Scientist: A phenylalanine on a strand of the target, the abasic site processing protein, sits between two helices of our 74-residue minibinder.

The target sequence is: MCGRYTLHTNKKKLAEAIAKAIPETYAPDYNIAPGSDVLSISNESTAMMQWGLKTPQNFHVNARLEKADSTPRFRDAWEENRCLIPANGFYEWLNDGIRKQPYYIHSPLDDILYFAGLWFPSSVSDLQAHCVILTMEANNDVHDIHQRMPVCLSKNLHQDWLRNTLPKDEVLAFASKASFAKHTVSTRVNSTQNKDSRLIVATAPQNDEQMQLF

The starting binder is: RRYTPSEQRALVRENANPAMREFFDEILARFVAANGPADTEDSGDAFLKSLSRSFFEPGDDDDPDAARDIFPPL

Here is the predicted structure of the unmutated complex.
């Protein structure tokens, strides 16, 4: 699942890239986790939304692209409430049977990725809007780390996506072609209290003492 | 060093933000009500797997380690 990412682009550059106003509460973060307020782009505007859709039994952080258009929980949002979630890159942990090694995964070509997401409006009983990130089967660049990856959409698809006119089969076909670079990072990323730029720096793989903490 | 199940649970919780801590506490309370304390290696592991499943739609393939991946101990 996609459960950690970065958005550390300064507000001015981010506003230029998105061509929309950025909420005043936006702050750069190298370690964004579920339950955080995250930047979301809808067809009309930008907003900070809580990442995660809470129910009594679940905290949904992702929706599977393969099922989102038919799953009752996500179907209405698939039809009417698509969003984009900007990120500089994301983390995944490789489980090799001995240790869980964090990797930072990013585009070799673009500073900003755009995750396809679904959003859920505020209501009288829940005054905060929520979002989830769509996931798909990992491509060859990610599959050696994890079986799933976030659905990333290039800018030429954003208008059709946000207007709810981009079909699922086109989303899958285009997003599968994304290219990623990756490198190992410090286990400091494991604590969401760490949010500094050193988190994305390439770092030697963890040792056996780090393994004992898991 | 090796942590006890309760120490490991506390570290996972401490690595979570406030919204996730609230959810963590709710899921833990339900687990304890249904299964008893999560104080042995087996029951502590079962709790963390239950928390990991809560991130997924029922019937999806899950990641039983998702809680440890997103909120791993230090």
């Amino acid at each position: 699942m996609c459960g950690r990412y970065t958005l550390h682009t300064n507000k001015k550059k981010l506003a230029e890239a998105i061509a929309k106003a950025i909420p005043e509460t936006y702050a750069p973060d190298y370690n964004i986790a579920p339950g955080s307020d995250v930047l979301s782009i809808s067809n009309e505007s930008t907003a900070m939304m809580q990442w995660g859709l809470k129910t009594p039994q679940n905290f949904h952080v992702n929706a599977r692209l393969e099922k989102a258009d038919s799953t009752p929980r996500f179907r209405d949002a698939w039809e009417e409430n698509r969003c984009l979630i900007p990120a500089n890159g994301f983390y995944e942990w490789l489980n090799d049977g001995i240790r869980k090694q964090p990797y930072y995964i990013h585009s070799p070509l673009d500073d900003i990725l755009y995750f396809a997401g679904l959003w859920f409006p505020s209501s009288v009983s829940d005054l905060q809007a929520h979002c989830v990130i769509l996931t798909m089967e990992a491509n060859n660049d990610v599959h050696d780390i994890h079986q799933r990856m976030p659905v990333c959409l290039s800018k030429n698809l954003h208008q059709d996506w946000l207007r709810n006119t981009l079909p699922k089969d086109e989303v899958l076909a285009f997003a599968s072609k994304a290219s990623f670079a990756k490198h190992t990072v410090s286990t400091r990323v494991n604590s969401t209290q760490n949010k500094d730029s050193r988190l994305i720096v390439a770092t030697a793989p963890q040792n056996d003492e780090q393994m004992q903490l898991f | 060093r090796r942590y006890t199940p309760s120490e490991q649970r506390a570290l996972v919780r401490e690595n979570a933000n406030p919204a996730m801590r609230e959810f963590f506490d709710e899921i833990l309370a339900r687990f304890v009500a249904a299964n008893g304390p999560a104080d042995t290696e087996d029951s502590g592991d079962a709790f963390l797997k239950s928390l990991s499943r809560s991130f997924f739609e029922p019937g999806d393939d899950d990641d039983p380690d998702a809680a440890r991946d997103i909120f791993p101990p230090l």

How do they meet?

Colleague: Every structure and outcome here is computed, so binding is a model's prediction and never a measurement. That residue, target Phe59, touches binder Met20, Phe23 and Phe55, and its backbone hydrogen-bonds to that of binder Ser54. Elsewhere, binder Asn15 holds target Ser191 and Thr192, and an acidic binder loop faces target Arg64, Lys67 and Arg73.

Scientist: What does the first step, R21S, R30V and D69W, do?

Colleague: It is predicted to be very damaging. Binder Arg30 originally hydrogen-bonds to the target's Pro56 backbone, Asp69 pairs with target Lys100, and Arg21 grazes target Gln193. The variant cannot be placed reliably, so no single substitution can be blamed.

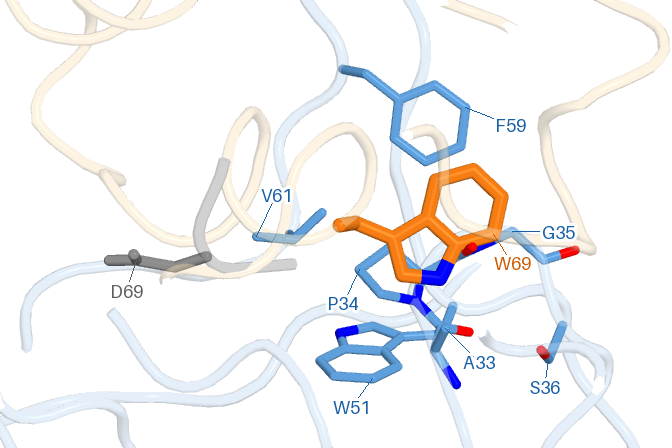
D69W is laid onto the earlier design's pose, with the old side chain gray, the new one orange, and target residues including Pro34, Phe59 and Val61 blue. Here and below, any dashes link polar atoms that lie close in one sampled model; the discussion ignores those that don't recur across predictions.

Scientist: And F71Y with L74A, in the binder's tail?

Colleague: The pair is predicted to be tolerated, with no gain, so the parent sequence stays. Tyr71 trades packing against target Thr192 for a hydrogen bond to the target's Pro34 backbone. Leu74 has little contact to lose.

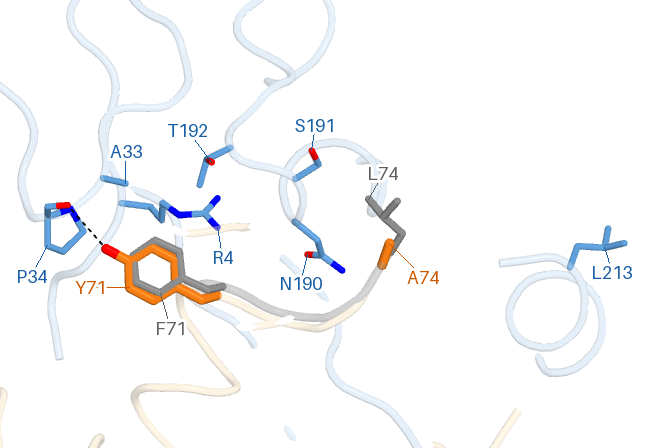
F71Y and L74A are shown with target Pro34, Ser191 and Thr192.

Scientist: What about R1H, Y3M and D69W?

Colleague: Binding is about as likely as before, by the model, and nothing is kept. Neither new N-terminal residue holds the target. In helix 4, Trp69 replaces a salt bridge with packing against target Trp93 and Lys100. That suggests tryptophan alone does not explain the first step.

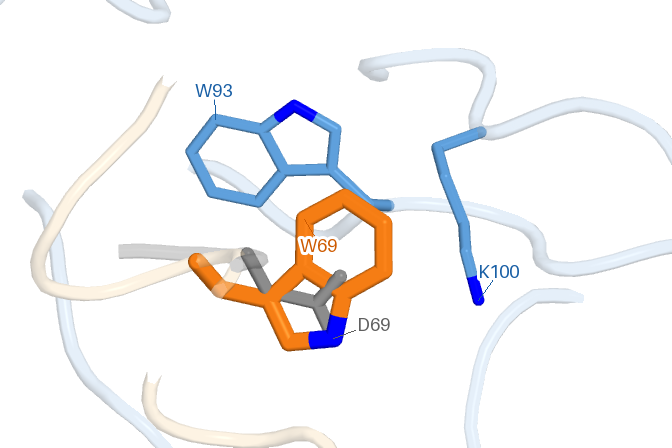
D69W appears with target Trp93 and Lys100.

Scientist: How do M20W and F55V fare?

Colleague: That design is expected to be a much weaker binder, and it has no dependable pose. In the parent sequence, Met20 lies against target Pro34 and Phe59, and Phe55 against target Met1 and Phe59. Enlarging one and shrinking the other may spoil a close hydrophobic fit.

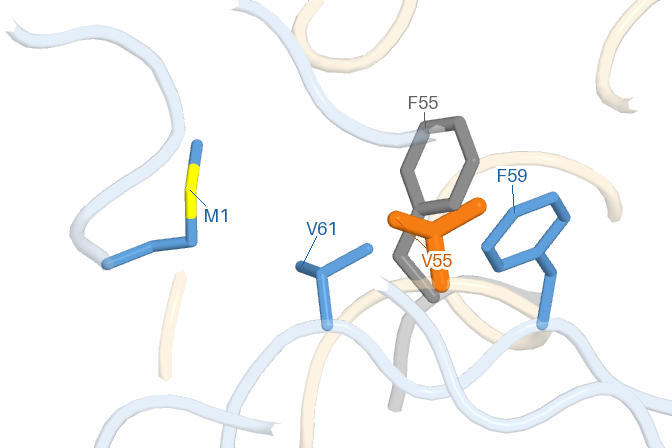
F55V is shown with target Met1, Phe59 and Val61.

Scientist: What follows from F23H and P73F?

Colleague: This is expected to be a much stronger binder, and it becomes the parent sequence. In helix 2, His23 keeps a ring against target Asn58 and Phe59 but leaves Lys54. In the tail, Phe73 rests on target Asn190, which proline only brushes. Binder Arg53, Arg68 and Asp69 gain contacts with target Asn58, Lys100 and His146, respectively. The broader tail surface may help, but the two substitutions are not separated.

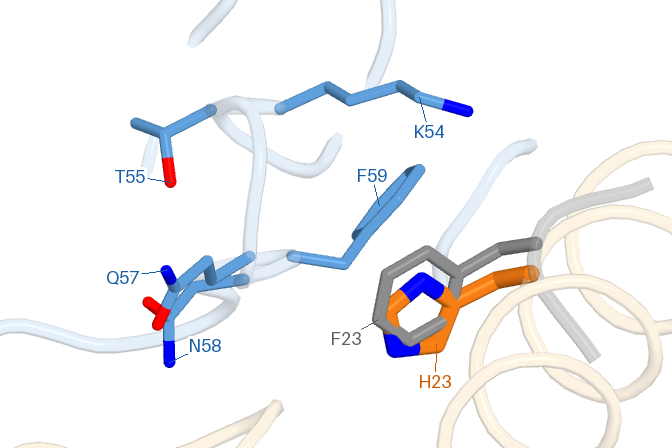
F23H is shown with target Lys54, Asn58 and Phe59.

Scientist: And N15Q, S54E and R68D?

Colleague: They make binding far less likely, by the model, which finds no reliable placement. Binder Asn15 normally hydrogen-bonds to target Ser191 and Thr192, Ser54 bonds through its backbone to target Asn58 and Phe59, and Arg68 leans on target Lys100. Longer side chains at 15 and 54 might disturb these close backbone approaches.

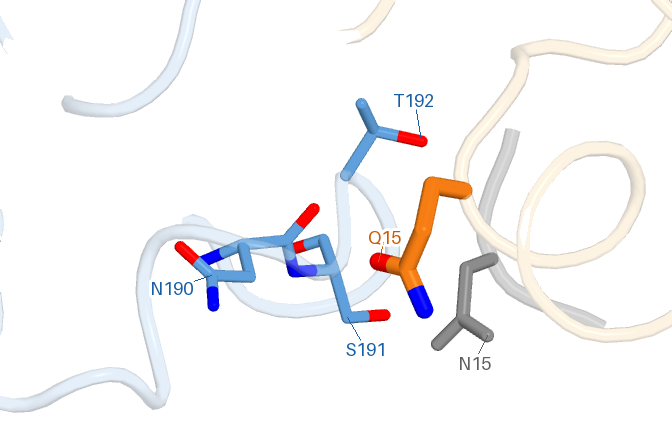
N15Q appears with target Asn190, Ser191 and Thr192.

Scientist: What of the loop substitutions A16G, F56N and P72S?

Colleague: They are level by the score and are not kept. Ser72 still touches target Trp93 and Asn190 and adds hydrogen bonds, including to target Arg4. The Gly16 and Asn56 backbones bond to target Gln193 and Asn58. Binder Met20, however, leaves target Pro34 and Phe59, perhaps cancelling the gains.

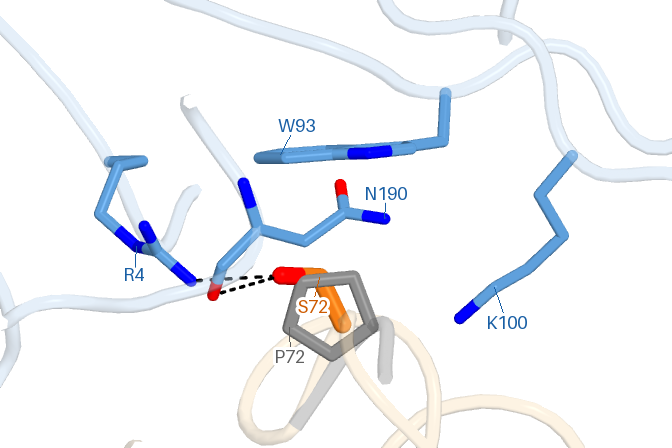
P72S is shown with target Arg4, Trp93, Lys100 and Asn190.

Scientist: How does D63P with D69S compare?

Colleague: It is inferior by the score. Pro63 hardly reaches the target, while Ser69 exchanges the bond to target His146 for contacts with Gly3, Arg4 and Trp93. Binder Arg53 loses its backbone bond to target Asn58. With gains as well as losses, the contacts give no clear explanation.

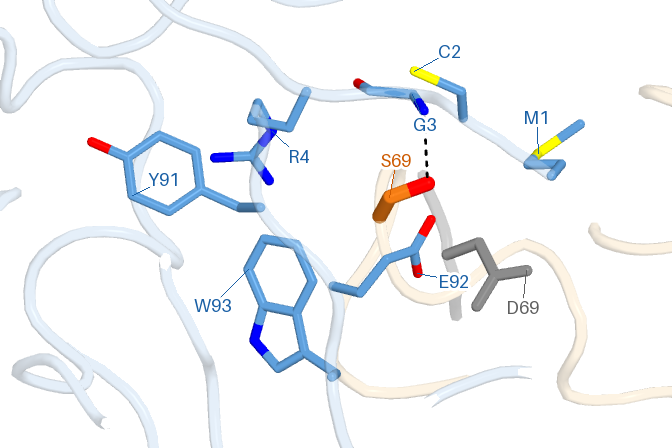
D69S appears with target Gly3, Arg4 and Trp93.

Scientist: And the step with R21H and F55I?

Colleague: A much weaker binder is expected. In helix 3, Ile55 contacts target Val61 instead of Phe59, and His21 loses a faint touch on target Gln193. A branched aliphatic side chain may be a poor replacement for ring-against-ring packing, although the change at 21 could also matter.

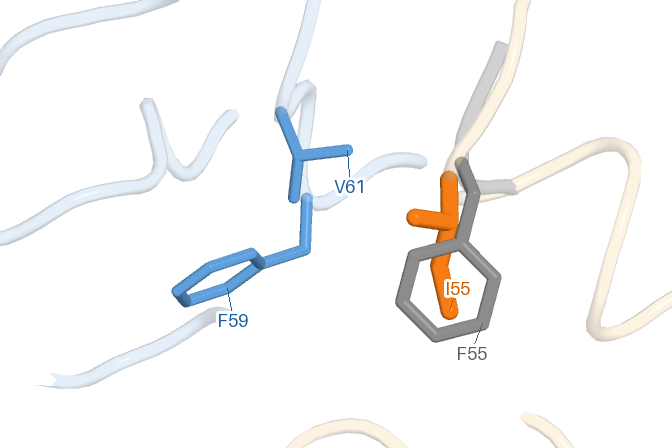
F55I is shown with target Phe59 and Val61.

Scientist: What do E7Q, N17T and R68E do?

Colleague: Together they are predicted to be damaging. Thr17 keeps the hydrogen bond to the target's Pro34 backbone and touches Gly35, but lacks asparagine's backbone bond to target Thr192. Gln7 has no lasting contact, and Glu68 still meets target Lys100. The cost may lie in losing a link between two target loops.

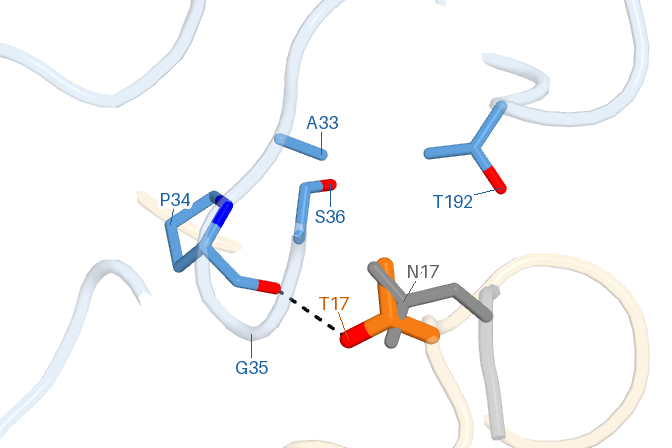
N17T appears with target Pro34, Gly35 and Thr192.

Scientist: What about N15M, E22W and I70A?

Colleague: The result is far inferior by the score. Met15 retains the backbone bonds to target Thr192 but loses the hydrogen bond to Ser191, which suits a polar amide. Ala70 gives up some light contacts, and Trp22 gains packing against target Lys54 and Phe59. The missing amide is a plausible cause, though it is not isolated.

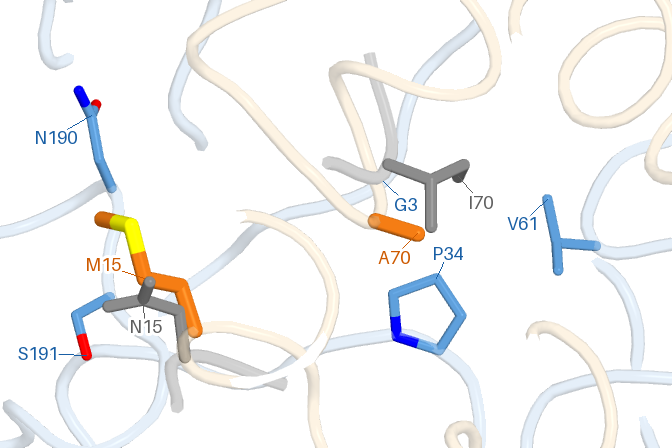
N15M and I70A are shown with target Pro34, Asn190 and Ser191.

Scientist: And S54L with D63Q?

Colleague: By the model, this design is much less likely to bind. Leu54 keeps the backbone pairing with target Phe59 but loses the bond to Asn58, while Gln63 only skims target Met1 and Arg64. Binder Asn15 also loses its backbone pairing with target Thr192. Bulk at 54 may shift how the binder sits.

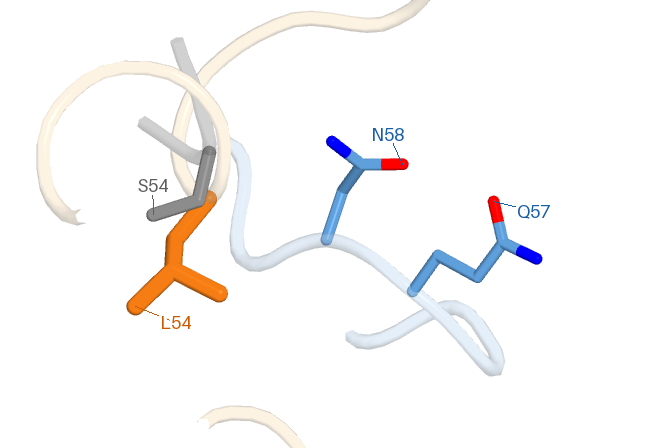
S54L appears with target Gln57 and Asn58.

Scientist: How do F56H and E57D fare?

Colleague: They are predicted to be tolerated, leaving the parent sequence unchanged. His56 swaps packing against target Met1 for a backbone bond to target Asn58. The shorter Asp57 preserves the salt bridge to target Arg73 and the contact with Phe74, and adds target His60, so either acid seems to fit.

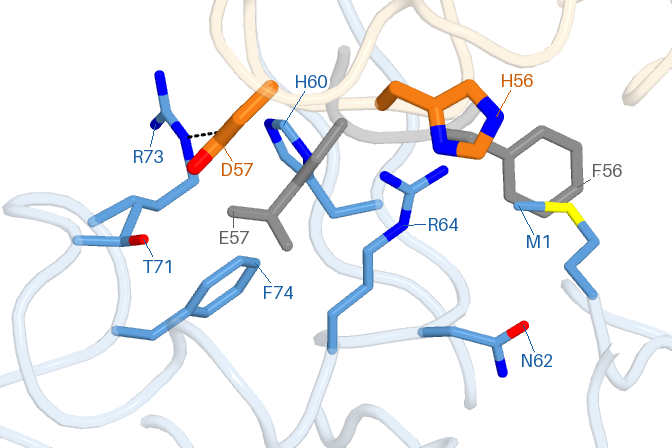
E57D and F56H are shown with target Met1, His60, Arg73 and Phe74.

Scientist: And S50D, F56V and E57D?

Colleague: This set is predicted to be advantageous, and all three enter the parent sequence. Val56 and Asp57 make the same contacts as histidine and aspartate in the previous step, and position 50 has no stable contact before or after. The comparison points to Val56, Asp50 or both, but their contacts do not explain the gain.

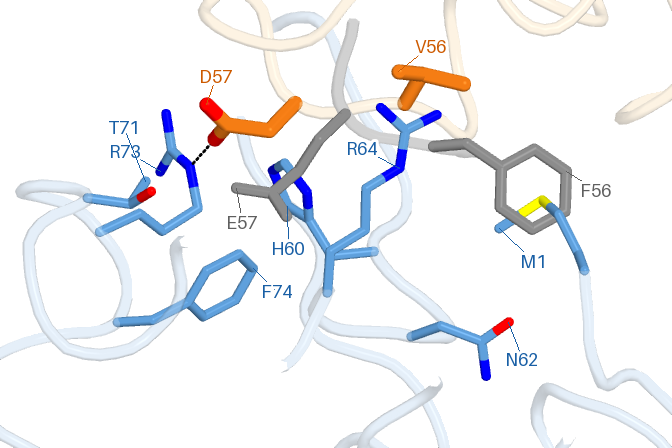
E57D and F56V appear with target Met1, His60, Arg73 and Phe74.

Scientist: What happens with F55I, D57G and D60E?

Colleague: The design is expected to be a weaker binder. Ile55 again leaves target Phe59 for Val61. Gly57 has no side chain to pair with target Arg73, and Glu60 keeps the salt bridge to target Arg64 but drops Lys67. Any of these losses could contribute.

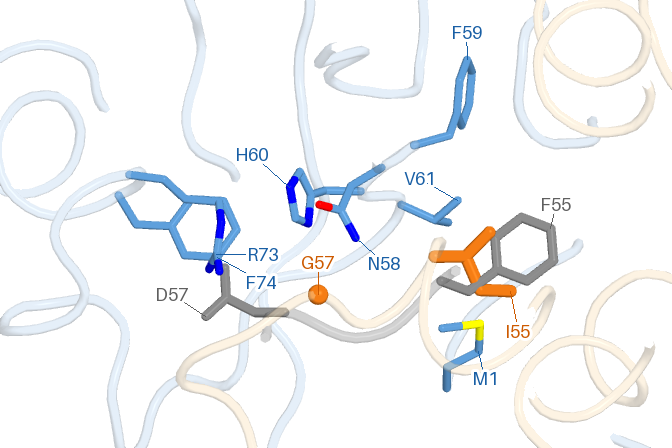
F55I and D57G are shown with target Phe59, Val61 and Arg73.

Scientist: And H23E, S54N and D57Y?

Colleague: They are predicted to be severely damaging, with no trustworthy pose. They remove a ring from beside target Phe59, enlarge the serine at the backbone pairing, and take away the charge facing target Arg73. Their separate effects are unknown.

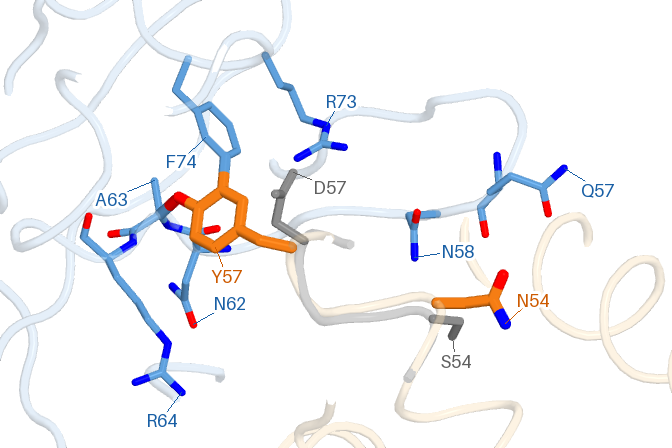
D57Y and S54N appear with target Asn58, Arg73 and Phe74.

Scientist: Which design is best overall?

Colleague: The one carrying F23H, S50D, F56V, E57D and P73F. It is expected to be a much stronger binder than the start, and its interface is modelled with confidence.

Its sequence is: RRYTPSEQRALVRENANPAMREHFDEILARFVAANGPADTEDSGDAFLKDLSRSFVDPGDDDDPDAARDIFPFL

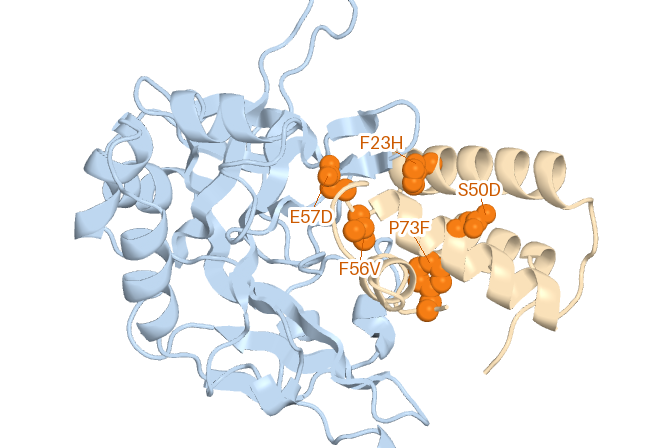
The whole final complex has the target pale blue, the binder pale orange, and side chains that differ from the start as orange spheres.

Scientist: So what does this target want from a binder?

Colleague: The predictions favor surrounding target Phe59 with binder Met20, a ring such as His23 and an aromatic Phe55, while a small Ser54 pairs with its backbone. They favor asparagines at binder positions 15 and 17 for hydrogen bonds to target Ser191, Thr192 and Pro34, and acids at 57 and 60 facing target Arg73, Arg64 and Lys67. The best design also lays binder Phe73 against target Asn190, while binder positions 56, 71 and 72 accept some variety.

Because the substitutions come in groups, these individual preferences are inferences. On that basis, the predictions argue against bulk at binder position 20 or 54, branched aliphatic residues at 55, replacing Asn15 or Asn17, and removing the charge at 57.